A lone tryptophan stands out in the sequence of this target, a histidine kinase from Gammaproteobacteria, or possibly one domain of it. It sits in a helix, where its broad ring offers a potential surface for a partner to lie against.

Target sequence: MSVGEICNQEVVVIDRKASVYEAARMMRNHHVGSLVVVDQSSTTPMKPVGIVTDRDLVVEIMAKEVPEEVLTTGDLIAPELLTARESDGIWETIMRMRAMGVRRLPVVNTGGNLSGMLTMDDLLKFLADEFSDIVRLIRREQIRERDLRPPA

Starting binder, a helical minibinder of 90 residues: HKTMQEIKKYIAEVLEWLKDVAAGNYDKEESYRQIKRVLYPIILFLMLAKNQMSDDLKQRIRDFLKYIIDNFDNADVRKKAREALAELES

Computed backbone of the complex, before any changes:
Amino acid sequence: MSVGEICNQEVVVIDRKASVYEAARMMRNHHVGSLVVVDQSSTTPMKPVGIVTDRDLVVEIMAKEVPEEVLTTGDLIAPELLTARESDGIWETIMRMRAMGVRRLPVVNTGGNLSGMLTMDDLLKFLADEFSDIVRLIRREQIRERDLRPPA
Amino acid sequence: HKTMQEIKKYIAEVLEWLKDVAAGNYDKEESYRQIKRVLYPIILFLMLAKNQMSDDLKQRIRDFLKYIIDNFDNADVRKKAREALAELES
Repeated sequence: MSVGEICNQEVVVIDRKASVYEAARMMRNHHVGSLVVVDQSSTTPMKPVGIVTDRDLVVEIMAKEVPEEVLTTGDLIAPELLTARESDGIWETIMRMRAMGVRRLPVVNTGGNLSGMLTMDDLLKFLADEFSDIVRLIRREQIRERDLRPPA
Repeated sequence: HKTMQEIKKYIAEVLEWLKDVAAGNYDKEESYRQIKRVLYPIILFLMLAKNQMSDDLKQRIRDFLKYIIDNFDNADVRKKAREALAELES
């Protein structure tokens, strides 16, 4: 089971030069709490360079008392971004997320372009679906076994 | 919340199936393959969410894993169940 098989491919992106107002609007309009930041002026415009969250907007703007009209999403992101590849194993990737304390991990294809996002909530939803599917398979096998057994 | 209820249901249903397997009601090699398949999502769930589990759910998972170790003599199955226990107790 690989990261590419589990990740959520519906990812909302924003350019690093976009204002924090645009980021907030994008979060509201798409009903998301985080955006993947890209640098559309770079030679690799779909490579992720950061993540900005609704928490980042609240904490950084309100606590620092900076003028909002001058802040961009690029001003809020960390200098380094942790990512996973689609081919990465789930076990090792979860261990990396735990070790680094991240709840969200952008997923990139072989060219380094954004292809998805891996979140703890998406993993839990996937596991709930897997639990349900396995129980249904076992229940069907139990019924088939009873139906095919000769009467005692 | 819904995930926790699904896990309780999952554990109960698989345990009843495991009792049938231990009684010899199923093909042995296919059963070992299916037990390993059952253990995989439990290991992932422990890695993601063990600190959010109630003590009751942790105990149900512990008892489930001990049942597998005690009742199935397959090296891969026992190794995976012990790995799950180690994750739960860490």

All structures and binding changes here are computed, and none is measured. Each mutant is made from the best binder so far, called the template, and compared with it. Mutations always refer to the binder.

## Mutant 1: helices 1 and 4

Q: The starting binder has no reliable placement on the target, so its contacts are unknown. What does I7R+E13K+E87Q do?

A: It is predicted to bind more weakly. The mutant is considerably more positive, but it has no reliable placement either, so contacts cannot explain the result.

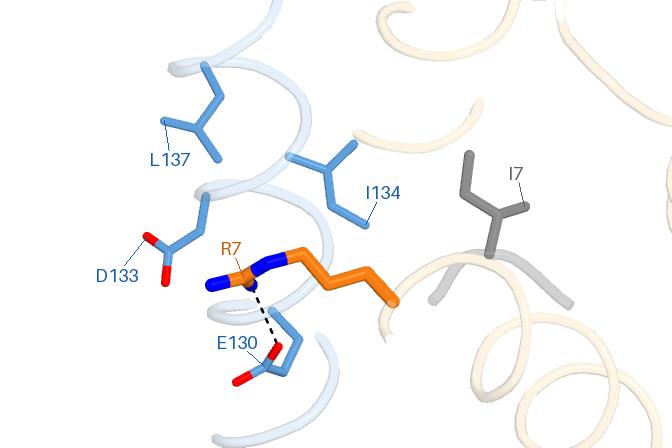
I7R near target E130, D133, I134 and L137, with the old binder laid onto the new pose; close-ups show old side chains gray, new ones orange and target residues blue. Dashes in these pictures mark polar contacts in a single prediction; only those that persist from model to model count as bonds in the text.

## Mutant 2: exchanging hydrophobic shapes

Q: F45 and L48 in helix 2 and E87 in helix 4 have no known partners. How does F45I+L48F+E87A fare?

A: This is a poorer predicted binder. Moving the aromatic ring a turn along the helix leaves the pose unresolved and the cause unclear.

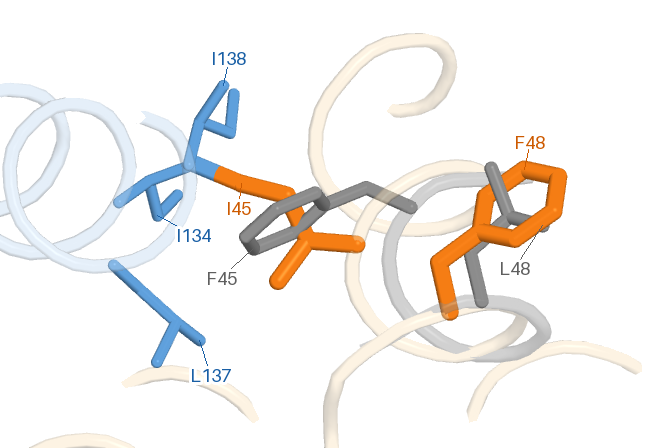
L48F and F45I near target I134, L137 and I138, with the old binder laid onto the new pose.

## Mutant 3: an acid in helix 2

Q: What about T3A+Y40M+L48D, which changes helices 1 and 2, again at positions without assignable contacts?

A: The mutant is predicted to bind worse, and its placement stays uncertain. Aspartate is a poor helix former, which may contribute.

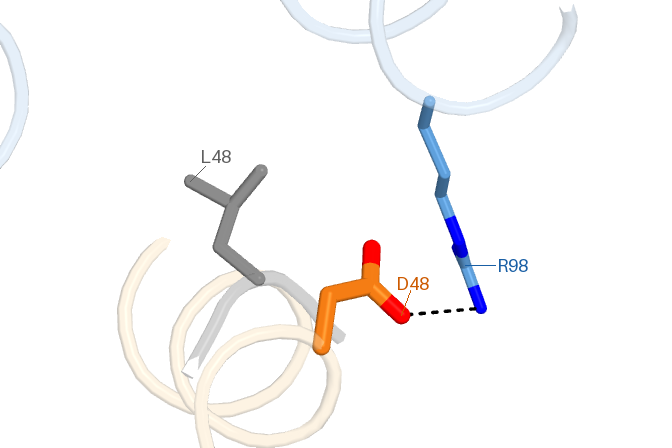
L48D near target R98, with the old binder laid onto the new pose.

## Mutant 4: aspartate, asparagine and glycine

Q: Y10D+A49N+E87G alters helices 1, 2 and 4, where no partners are established. What follows?

A: Predicted binding is weaker, with no convincing pose. Aspartate, asparagine and glycine all tend to loosen helices, so the fold itself may suffer.

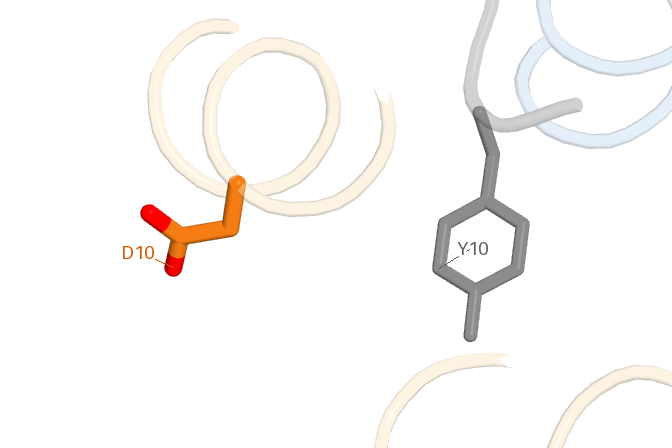
Y10D, with the old binder laid onto the new pose and no target residue close enough to draw.

## Mutant 5: a loop and helix 2

Q: N25 and Y26 lie in a loop and L44 in helix 2, none with dependable contacts. How does N25L+Y26F+L44H compare?

A: It is predicted to bind more weakly. The loop becomes greasier and the helix more polar, but no trustworthy interface emerges to show which matters.

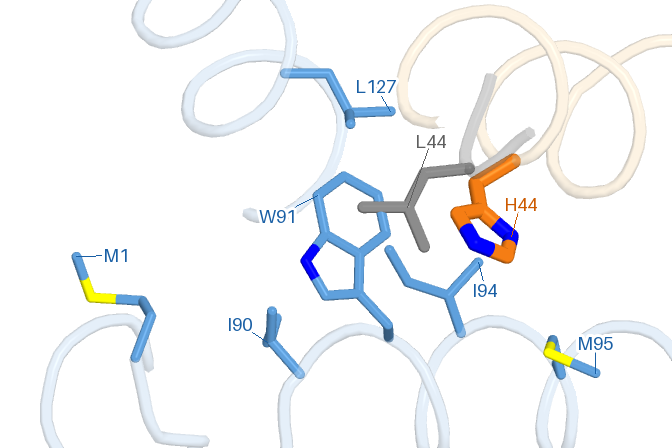
L44H among target M1, I90, W91, I94, M95 and L127.

## Mutant 6: polar replacements

Q: Y10H+R37T+L48E changes helices 1 and 2, still without known contacts. What happens?

A: Another poorer predicted binder results, unexplained for want of a reliable pose. The starting sequence remains the template.

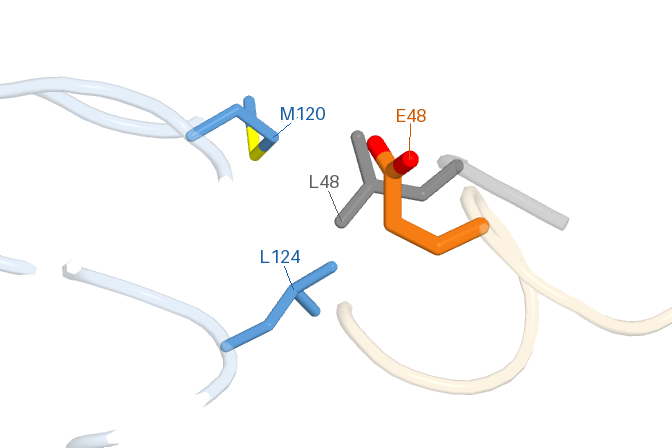
L48E near target M120 and L124, with the old binder laid onto the new pose.

## Mutant 7: two amides

Q: Neither loop residue N25 nor Q52 in helix 2 has an established partner. What does N25Q+Q52E do?

A: It is predicted to bind far more tightly and becomes the template. A credible pose appears, with binder helices 1 and 2 against the target's helices. Yet Q25 only grazes target E145 and R149, and E52 holds no lasting contact, so their own contacts do not explain the gain.

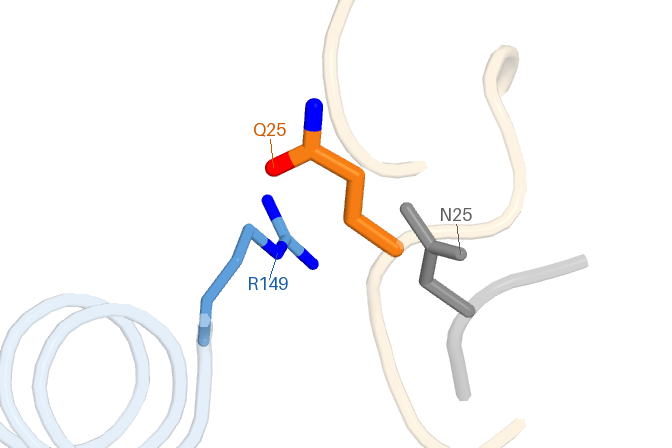
N25Q beside target R149.

## Mutant 8: along helix 2

Q: Binder Q34 rests on target L137, I42 on target F131, and F45 on target L124 and L127. How does Q34D+I42L+F45T fare?

A: It is predicted to bind worse. L42 keeps its contact, but D34 approaches the like-charged target E141, and T45 only brushes target L124, L127 and F131. Repulsion and thinner packing probably outweigh new contacts made by binder P41, L48 and A49.

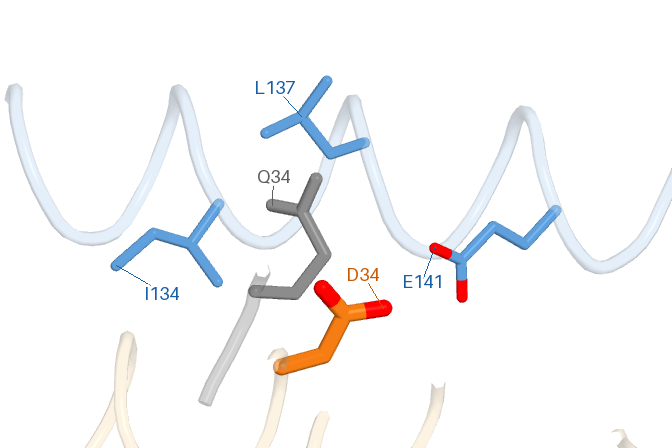
Q34D near target I134, L137 and E141.

## Mutant 9: around the target's aromatic rings

Q: Y10 in binder helix 1 lies against target F131, S132 and V135. I42 also meets target F131, while L44 contacts target I90, W91, I94 and L127. What comes of Y10L+I42Q+L44F?

A: The mutant is predicted to bind far more weakly and has no dependable pose. Target F131 loses an aromatic neighbor and is offered a polar amide, while a phenylalanine may crowd the space L44 fills. Any of these could be responsible.

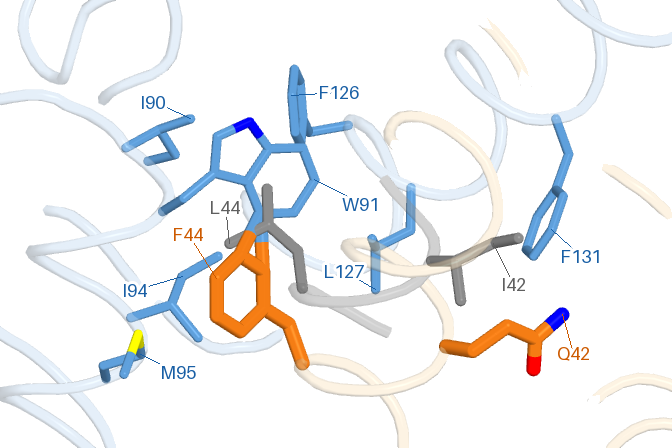
L44F and I42Q among target I90, W91, I94, M95, F126, L127 and F131.

## Mutant 10: a shorter acid and larger side chains

Q: Binder E13, in helix 1, touches target V135 and forms a salt bridge with target R139. L44 and F45 share target L127. What does E13D+L44F+F45Y do?

A: It is a much poorer predicted binder, with no settled placement. Aspartate may fall short of the arginine, and tyrosine brings a hydroxyl toward leucines. L44F recurs, making it suspect, though it is never tested alone.

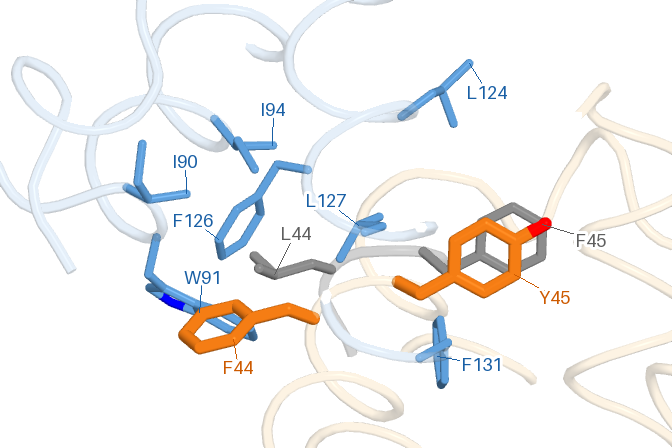
L44F and F45Y, laid onto the earlier design's pose, near target I90, W91, I94, L124, F126, L127 and F131.

## Mutant 11: proline, methionine and the loop

Q: Binder Q25 skims target E145 and R149. In helix 2, P41 meets target F131, and M47 covers target W91, I94 and M95. How does Q25D+P41I+M47Q compare?

A: It is predicted to bind far worse, and the pose becomes unreliable. Glutamine may suit that oily patch less than methionine, and isoleucine's branching near the backbone may fit awkwardly. Q25D could also contribute.

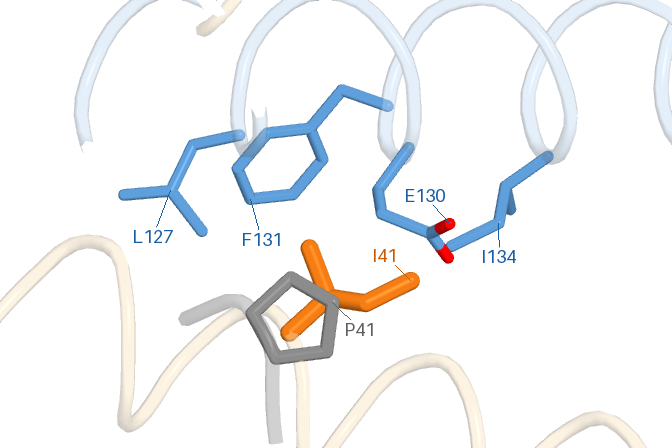
P41I, laid onto the earlier design's pose, near target L127, E130, F131 and I134.

## Mutant 12: three neighbors

Q: Binder P41 and I42 both contact target F131, and I43 contacts target W91. What about P41L+I42L+I43H?

A: This mutant is predicted to bind more tightly, and all three mutations enter the template. L41 reaches target E130 as well as F131, while L42 and H43 keep their predecessors' partners. Binder L48 gains target L124 and E52 pairs with target R103, although M4 and I7 lose some packing. Replacing proline with leucine plausibly steadies the helix, but no mutation is isolated, and both P41I and I42L have appeared in poorer predicted binders.

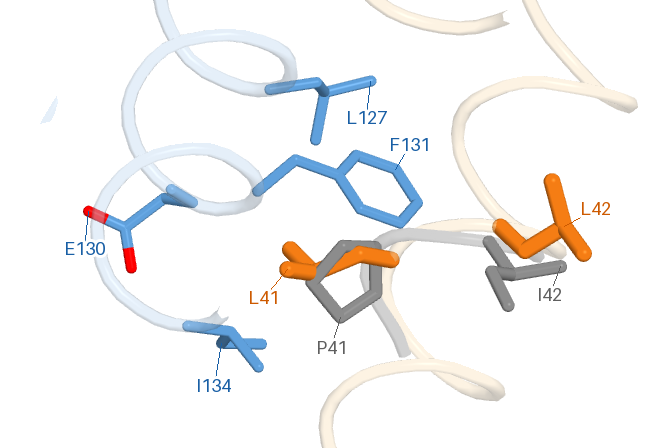
P41L and I42L near target L127, E130, F131 and I134.

## Mutant 13: the loop and helices 1 and 4

Q: Binder Y26 lies on target E141, Q142 and E145, while L15 and V77 make no lasting target contact. What does L15F+Y26L+V77L do?

A: It is a better predicted binder and becomes the template. L26 retains target E141 and E145, and F15 and L77 stay off the interface. Binder H1 now meets target L124, and I7 regains target L127. Altered packing within the binder might reposition helix 1, though the credit cannot be divided.

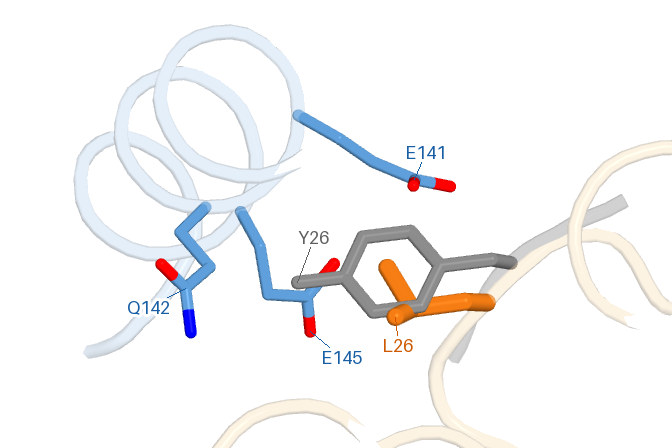
Y26L beside target E141, Q142 and E145.

## Mutant 14: across both contact helices

Q: Binder E13 pairs with target R139, V38 touches target I134, and L48 nestles among target I94, M120, L123 and L124. How does E13I+V38A+L48D fare?

A: It is predicted to bind far more weakly, without a reliable pose. Burying aspartate in a hydrophobic pocket is likely costly. Removing the salt bridge and shrinking V38 may add to the damage.

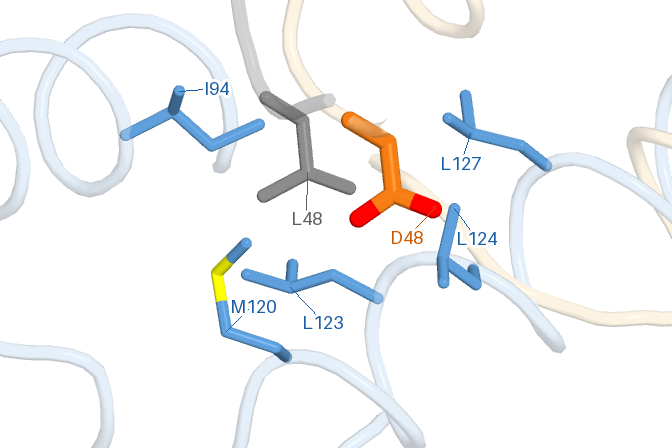
L48D, laid onto the earlier design's pose, near target I94, M120, L123, L124 and L127.

## Mutant 15: a longer acid

Q: D20 in binder helix 1 just grazes target Q142, and Y67 in helix 3 has no steady partner on the target. What follows from D20E+Y67D?

A: Predicted binding is about the same, so the template stays. The longer E20 lies against target Q142 and hydrogen-bonds to it, and binder R37 pairs with target D133, but L44 loses target I94. The changes may cancel.

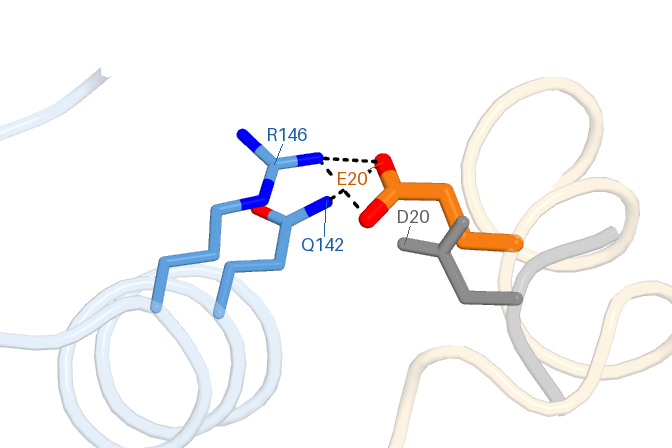
D20E near target Q142 and R146.

## Mutant 16: smaller side chains

Q: Binder M47 now spans target W91, I94, M95 and R98, while D20 brushes target Q142. What does D20S+M47G do?

A: The mutant is predicted to bind worse. S20 touches as lightly as D20 did. G47 makes only a backbone hydrogen bond to target R98, and binder Y40 loses target W91. Uncovering the tryptophan patch is the likelier cause.

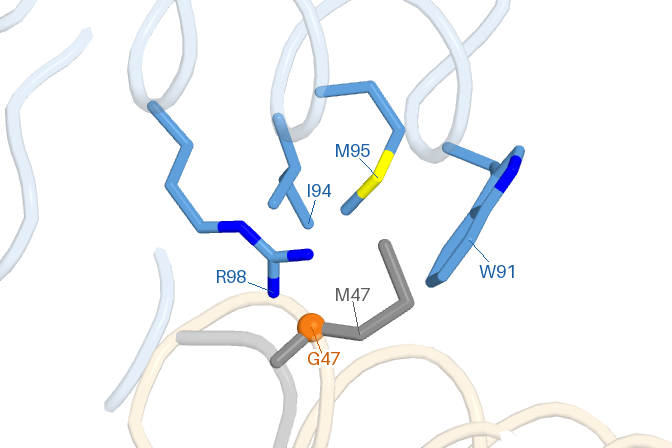
M47G beside target W91, I94, M95 and R98.

## Mutant 17: helices 1, 2 and 3

Q: Binder K36 and L57 have no steady target contacts, and D20 only skims target Q142. How does D20E+K36R+L57F compare?

A: It is predicted to bind about as well and is not kept. E20 adds a salt bridge with target R146 to its hydrogen bond with Q142. R36 and F57 remain uninvolved, and binder L42 loses target F131. Exposed polar pairs compete with water, which may limit their value.

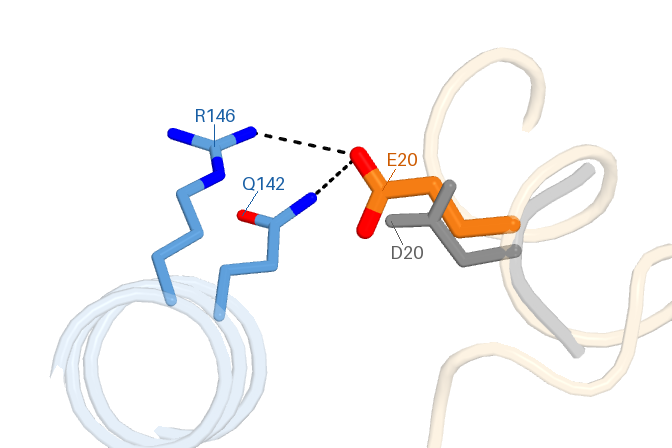
D20E near target Q142 and R146.

## Mutant 18: a tyrosine and two acids

Q: L18 in binder helix 1 and N51 in helix 2 hold no lasting target contact, and D20 remains near target Q142. What about L18Y+D20E+N51D?

A: Predicted binding is essentially unchanged, and the template stands. Y18 and D51 stay off the interface, while E20 again hydrogen-bonds to target Q142. Binder S31 bonds to target E141, but L44 loses target I94. D20E thus adds contacts in every background tried without a clear predicted benefit.

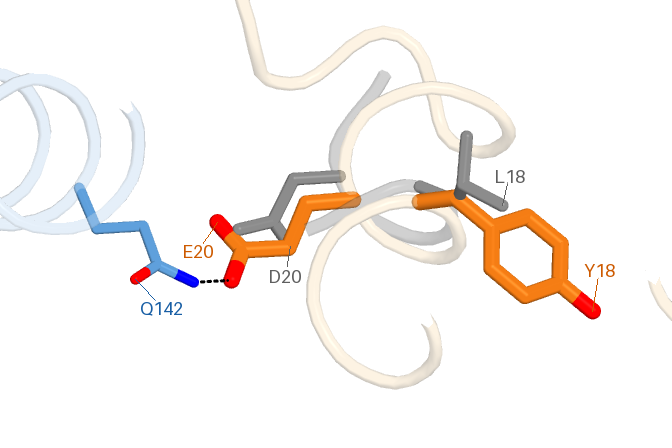
D20E and L18Y, with target Q142.

## What the target wants

The best design is mutant 13, carrying L15F+N25Q+Y26L+P41L+I42L+I43H+Q52E+V77L. It has a confidently modelled interface and is predicted to bind far more tightly than the start.

Final sequence: HKTMQEIKKYIAEVFEWLKDVAAGQLDKEESYRQIKRVLYLLHLFLMLAKNEMSDDLKQRIRDFLKYIIDNFDNADLRKKAREALAELES

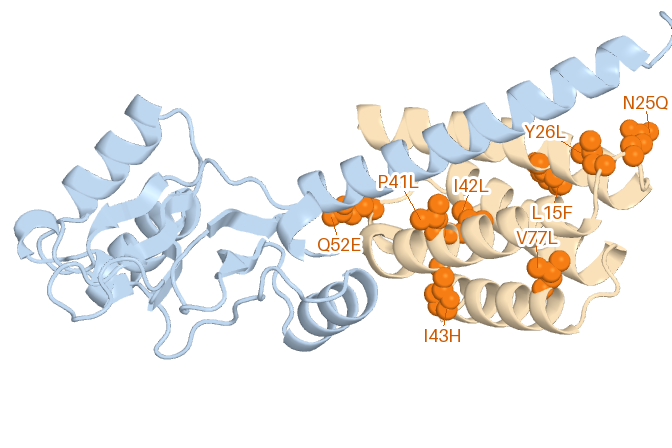
The whole final complex, target pale blue and binder pale orange, with side chains that differ from the start as orange spheres.

The predictions favor a continuous hydrophobic face on binder helix 2. Y40, H43, L44 and M47 surround target W91, L48 fills the pocket of target I94, M120, L123 and L124, and F45 covers target L124 and L127. Leucines at binder 41 and 42 meet target F131, as do I7 and aromatic Y10 from helix 1. Binder V38 and W17 extend the packing to target I134 and I138.

Around this core, the models favor complementary charges: binder E13, E52 and E87 with target R139, R103 and R98, respectively, and binder R37 with target E130. Binder K50 beside target R98 remains an untested like-charge pairing.

Because mutations come in groups, the cautions are inferences. The predictions favor keeping acids out of binder positions 34 and 48, avoiding rings at 44, retaining phenylalanine at 45 and methionine at 47, and preserving hydrophobic packing ahead of adding polar bonds at the rim.